Student: The target is an alpha/beta hydrolase from Pseudomonadota. Which part does our 81-residue minibinder cover?

Target: MSSAVALRVPFEGRELHADTLSGDSPLHLFGIHGGGASNRSVWDGLRQSLRQRGVGSTALDCVGHGQTGGVFADSSLHGRSRQARSVIAHAGVRPTALAGISMGAYNALRLSEELDVQALILIVPGIYTPEAHEVPFGPDFSAIIRRPRSWVDSDAWEILGRFRGRLLVIAGEQDSVIPLEIPERLHAAATRASRRELLVVPGAGHSGLLPVLLDNPAWHASLLECVGLQD

Starting binder: MTREEAEALLDEMDDDEAEQFYQLLFMPYDLEKALRAMAPLVRRIYDRLRRRLDEATLFRIFSRYMAERQAEQARRRGRRR

A model of the two together, with the target as the first chain:
């Protein structure tokens, strides 16, 4: 059960910590955690469920998080995408699904243009104006995203408008960080997706959605089906 | 306010509260709405810190505080590896 292959990925003078769980399926999930006090362990429940079904996965600790350490302010939205890309390349994996939480959902969404993925799972997704992409996390970044409806000119809408795979967007009904309009617009934008689903979890806030999803048989099934598992 | 004094306030929060504080500083599009939704202790600590620290100083102090906190937690989990 703990047959993870630990990875230490050189990245701009530091080491990113990550791990890969191998499977015997061509399906492979790559997970990107959110901001805050998060790390790759947020994926543990989903990764165990996938592993039990022969599906491998890879997840990283971004700069400022988990075992990678460092300072969050040394990174940015663009930096997190570069970190994920470096881990994918180093691990030698070909993800078929990308999953992200909060700002990690934005990283997953943008990476889907570079990767030929079959699925996107976006959990309490943060979506951002291009102006914020390279601004280091901190007061300048926050000032940009706090502008009224700053996210409206995001590239996310066009990216999802071109996306042809399976899309699952998950929102917390009472999320005080991400307005419900954002997950709704992401779902609406994906007009070419082979499948698209929006789940609004009753009573849920910004944190702790994955355990709730995994404990509900129907929502658990939605996650597995999005990844590409039937039934 | 010194860094040590600020960190003493941050230490009053449990892990869930520290997560809310982190989200408050970096994530919301609407800070006022986010503040109203936070635990009472998180709101009080945020208000106390902002009365004494500008936002840039608070971001720097908290970022380093959380990086050290997360690194310590990761060392405990990875201690035998």

Tutor: The site spans the target's G35–A37 loop, a patch around F72, the stretch from F137 to R146, and loops carrying I178 and H206. Every structure and outcome here is a model's prediction, with nothing measured in a lab.

Student: Substitutions are in the binder, each round building on the best design so far, the parent. What does F26->K do?

Tutor: F26, in helix 2, rests against target F72 and G138. The predicted effect is strongly negative. The model cannot place the binder with confidence, perhaps because lysine brings a charge into a nonpolar patch.

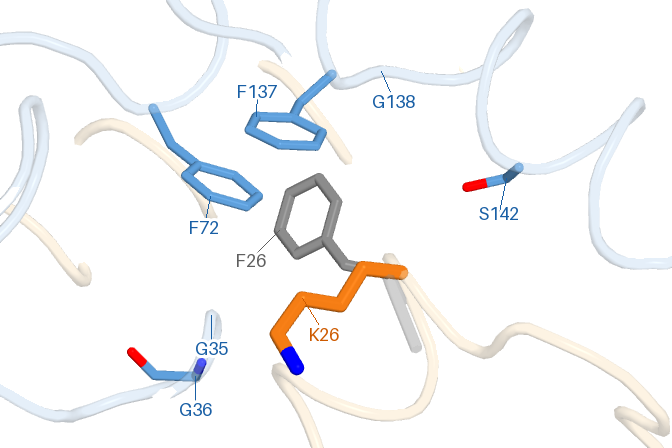
F26->K near target F72 and G138, with the old side chain gray, the new one orange and target residues blue. These views use one predicted model apiece and draw its polar contacts as dashes; a bond that most other predictions lack is treated as absent in the text.

Student: And L31->M?

Tutor: L31, in helix 3, lies against target R146. The modelled interaction is essentially unchanged. Methionine keeps that contact and seems an adequate hydrophobic replacement, but the parent stays.

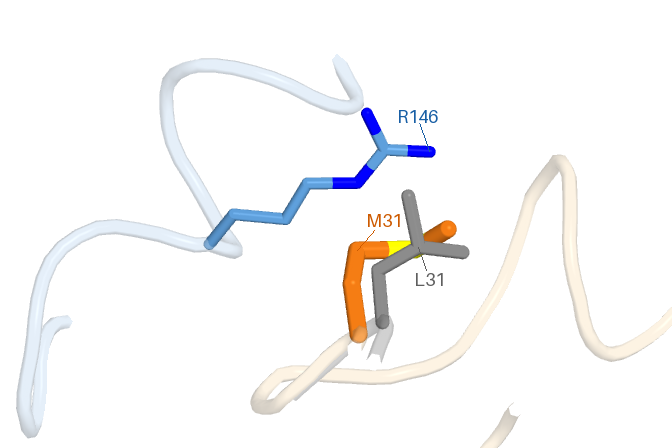
L31->M beside target R146.

Student: What about E19->D with A74->R?

Tutor: E19, in helix 2, touches target G36 and A37 and hydrogen-bonds to the A37 backbone, while A74, in helix 5, grazes target Q67. This design is more likely to bind, by the model, and becomes the parent. D19 keeps the hydrogen bond, and R74 reaches target Q67 and bonds to the backbone of G66. That added reach may help, though neither substitution is tested alone.

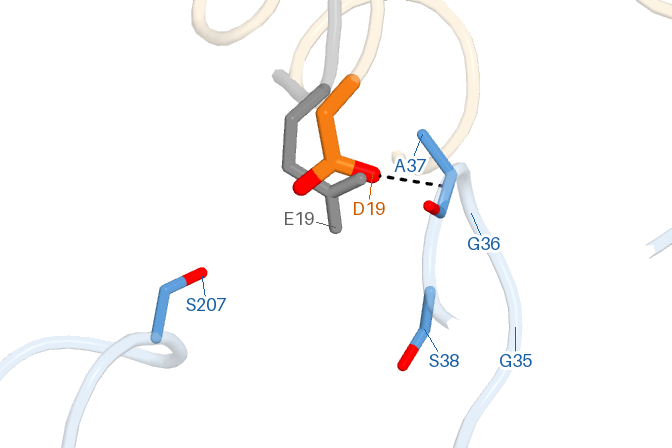
E19->D near target G36, A37 and S207.

Student: How does L31->D fare?

Tutor: It replaces the leucine against target R146, and the modelled interaction gets much weaker. D31 forms a salt bridge with R146, but binder F26 loses target G138 and binder M27 loses target G35. Possibly such a short side chain pairs with the arginine only by disturbing the packing elsewhere.

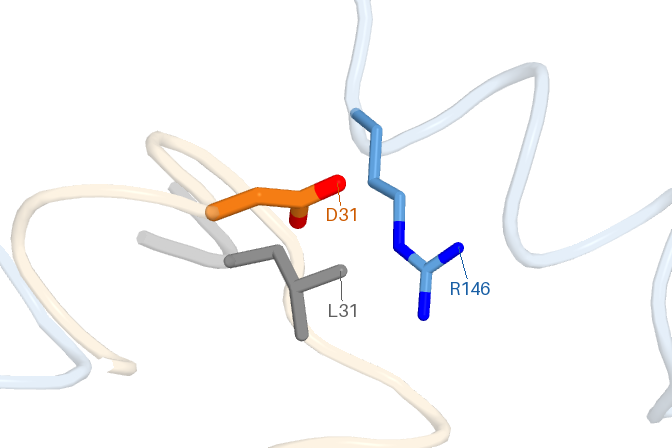
L31->D beside target R146.

Student: Suppose we combine D19->S and L25->D.

Tutor: D19 bonds to target A37, and the backbone of L25, in helix 2, bonds to target S142 and R146. The predicted effect is negative, and large. Neither new residue holds a steady contact with the target. Both attachments disappear together, so either substitution could be responsible.

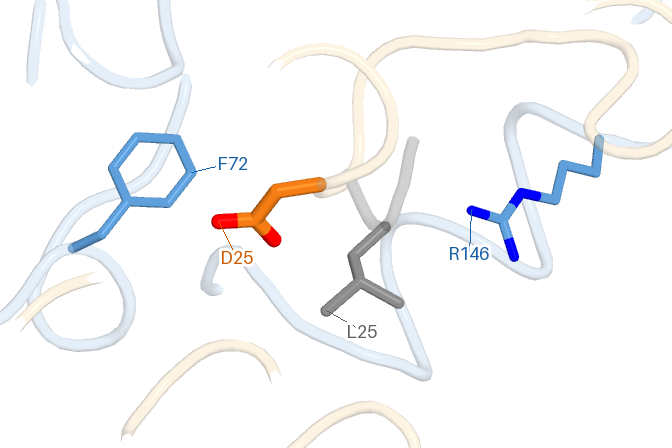
L25->D near target F72 and R146.

Student: What happens with K33->Q and A56->H?

Tutor: Binder K33 only brushes target D175 and S176, and binder A56 brushes target P139. The design is about as likely to bind, by the model, and is not kept. Q33 remains marginal, while H56 settles against P139. These positions appear peripheral.

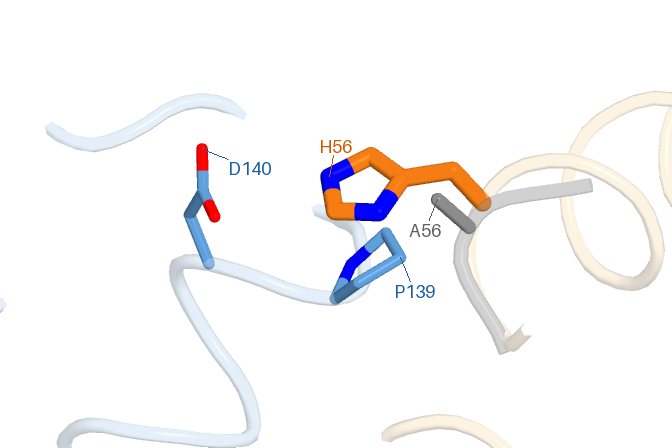
A56->H near target P139 and D140.

Student: And Y22->I?

Tutor: Y22, in helix 2, covers target G36, A37 and F72. The modelled interaction gets weaker. Isoleucine retains only G36, and binder F26 slips off target G138. A branched side chain probably cannot span the loop and F72 as a flat ring does.

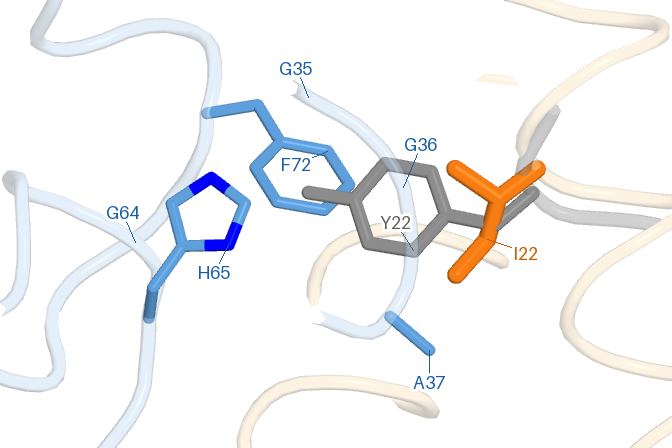
Y22->I near target G36, A37 and F72.

Student: What comes of F26->V with P28->D?

Tutor: F26 sits against target F72, F137 and G138, while P28, in the loop after helix 2, skims target I145, R146 and V177. The predicted effect is neutral, so the parent stands. V26 touches target F72 and F141, and D28 forms a salt bridge with R146. A smaller hydrophobe may suffice at 26, or the bridge may offset a loss.

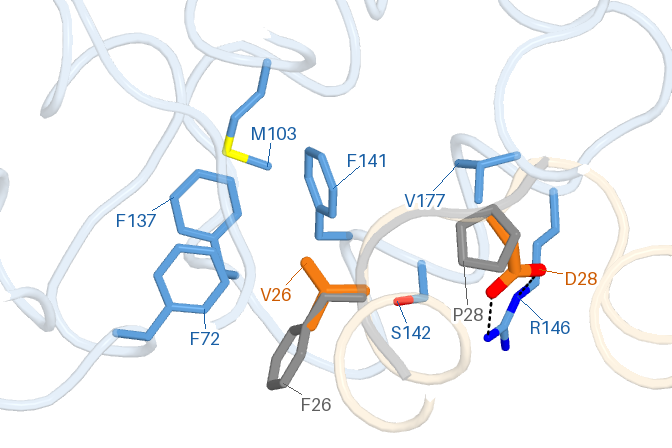
F26->V and P28->D near target F72, F141 and R146.

Student: How about L25->I with L31->M?

Tutor: L25 has its backbone bonds to target S142 and R146, and L31 leans on R146. The design is less likely to bind, by the model. M31 keeps its contact, but I25 loses the R146 bond and binder F26 leaves target G138. Since L31->M alone was neutral on the earlier parent, isoleucine is the likelier cause, perhaps because branching near the backbone distorts the helix.

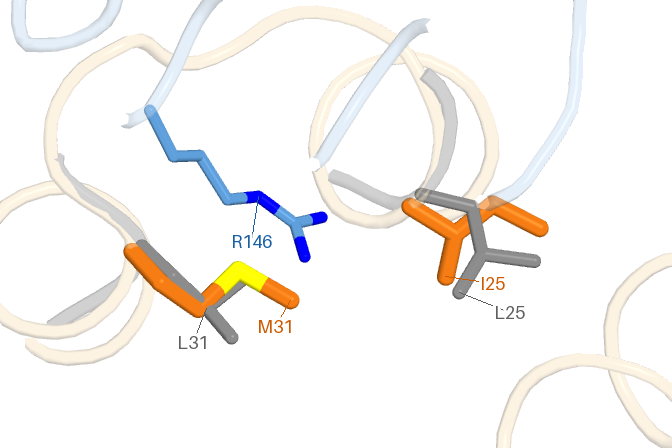
L25->I and L31->M near target R146.

Student: And L25->R with F59->L?

Tutor: L25 bonds to target S142 and R146, and F59, in helix 5, lies over target G138 and P139. The modelled interaction gets far weaker. No reliable bound arrangement emerges, so contacts cannot explain it. Repulsion from R146 and loss of the ring over P139 are both plausible.

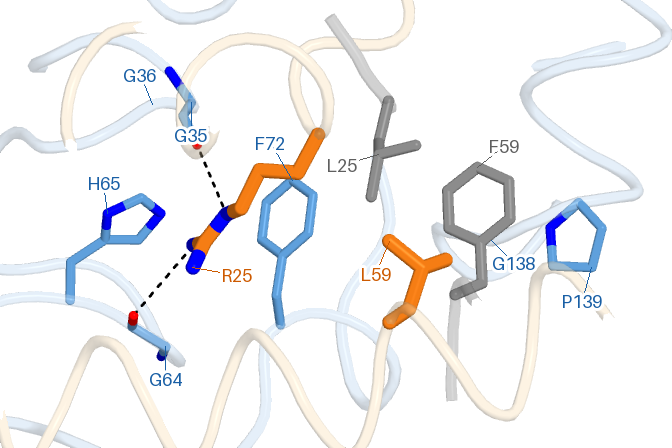
F59->L and L25->R near target F72, G138 and P139.

Student: What about D19->M with the binder's own A37->Y?

Tutor: D19 hydrogen-bonds to target A37, whereas binder A37, in helix 3, hardly reaches target S176. Here the predicted effect is sharply negative. M19 touches target G36 and A37 but cannot supply that bond, and Y37 presses against S176. The lost bond or the added bulk could account for it.

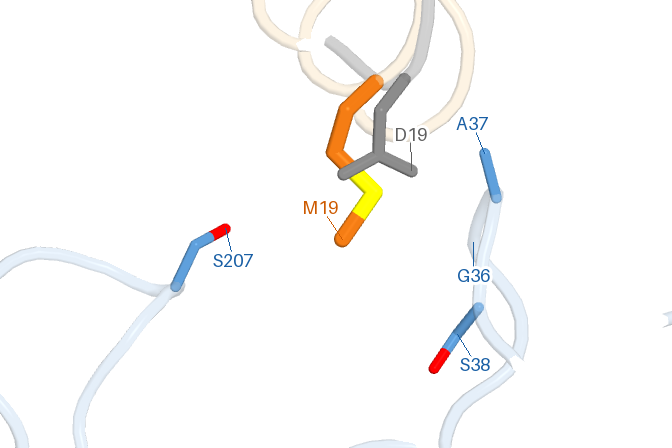
D19->M near target G36, A37 and S207.

Student: What do F26->M and Q70->M give?

Tutor: F26 contacts target F72, F137 and G138, and Q70, in helix 5, lightly touches target A37, G64 and H65. The modelled interaction holds about level, and the parent is retained. M26 keeps F72 and F137, and M70 meets target A37. Again, position 26 seems to need nonpolar character more than a ring.

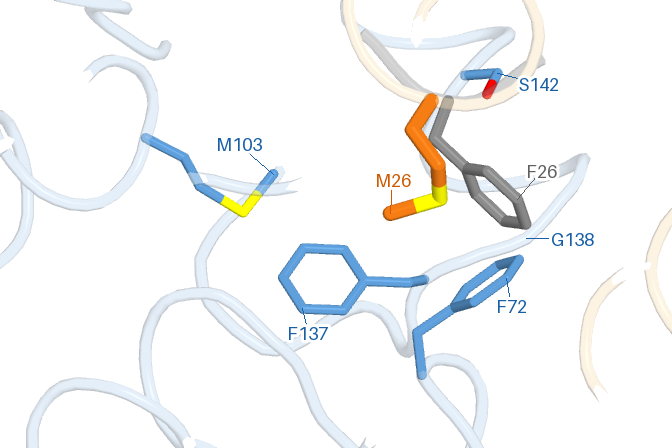
F26->M near target F72, F137 and G138.

Student: And Y22->N with L25->F?

Tutor: Y22 spans target G36, A37 and F72, and L25 bonds to target S142 and R146. By the model, this pair makes the design less likely to bind. N22 touches only G36, and F25 keeps only the S142 bond. Both losses echo earlier rounds, so either could contribute.

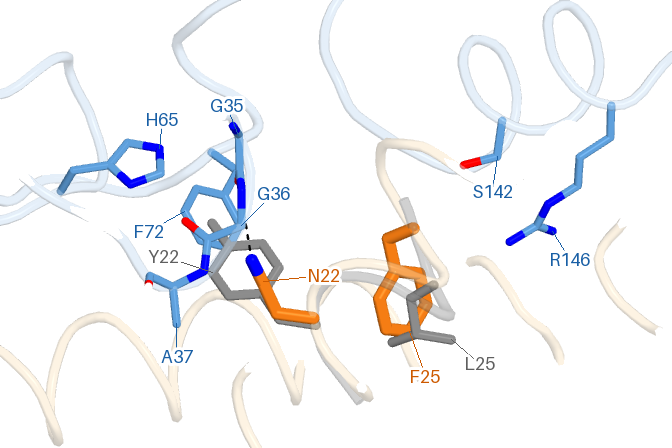
Y22->N and L25->F near target G36, F72, S142 and R146.

Student: How do L31->E and F59->Y fare together?

Tutor: L31 rests on target R146, and F59 on target G138 and P139. The predicted effect is positive, and this becomes the parent. Y59 keeps the ring contacts and adds a hydrogen bond to target S142. E31 forms a salt bridge with R146, while binder E55 gives up its own. Glutamate's extra length may permit a fit that aspartate could not, but the gain could also come from tyrosine.

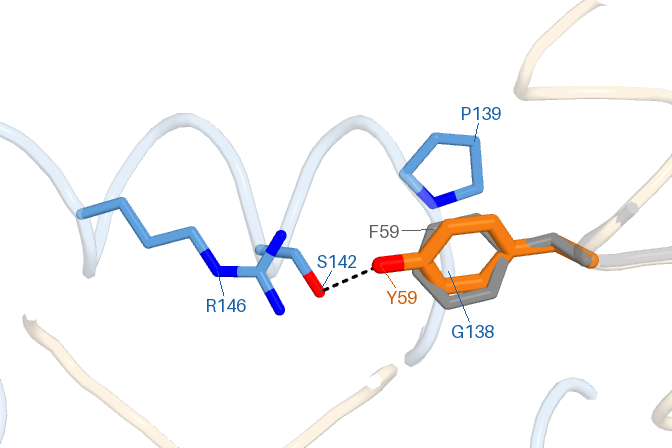
F59->Y near target G138, P139 and S142.

Student: And Y22->H?

Tutor: Y22 lies across target G36, A37 and F72. The modelled interaction gets stronger, and the substitution is kept. Histidine still touches G36 and F72, and adds a hydrogen bond to the G36 backbone. It probably succeeds by combining a flat ring, which isoleucine and asparagine lack, with a well-placed nitrogen.

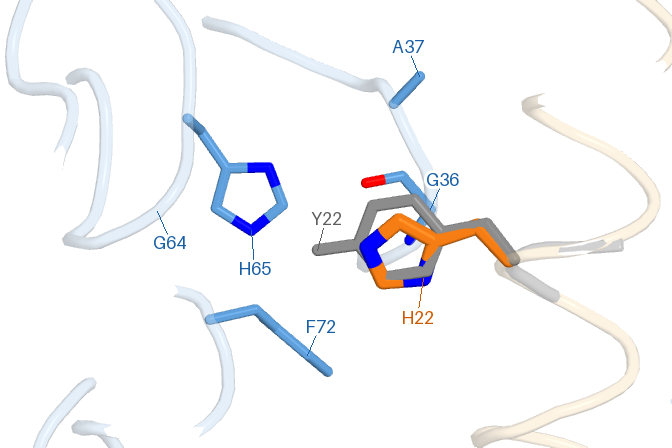
Y22->H near target G36, A37 and F72.

Student: Which design is best overall?

Tutor: That one, carrying E19->D, Y22->H, L31->E, F59->Y and A74->R. It is far more likely to bind than the starting design, by the model, and its interface is predicted with confidence.

Final binder: MTREEAEALLDEMDDDEADQFHQLLFMPYDEEKALRAMAPLVRRIYDRLRRRLDEATLYRIFSRYMAERQAEQRRRRGRRR

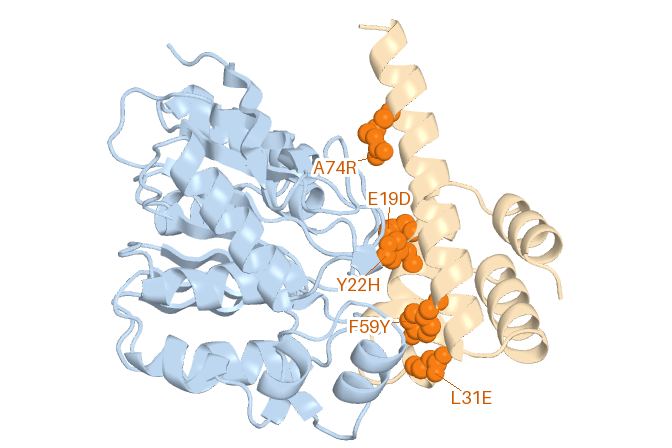
The final complex, with the target pale blue, the binder pale orange and side chains that differ from the start as orange spheres.

Student: So what does this target want from a binder?

Tutor: The predictions favor polar groups that meet its exposed loop backbones: binder D19 at target A37, the H22 ring at G36 and R74 at G66. They favor a nonpolar side chain at binder 26 against target F72, and leucine at 25, whose backbone bonds to target S142 and R146. Binder Y29 nestles among target I145, W151 and I178, though it is never varied. Binder E31 by target R146 and Y59 over target P139 are favored as a pair.

The predictions disfavor lysine at 26, aspartate at 31 and losing the ring at 22. Every design replacing L25 or D19 also fares worse, although always with a second substitution. A new salt bridge is not enough if the surrounding packing suffers.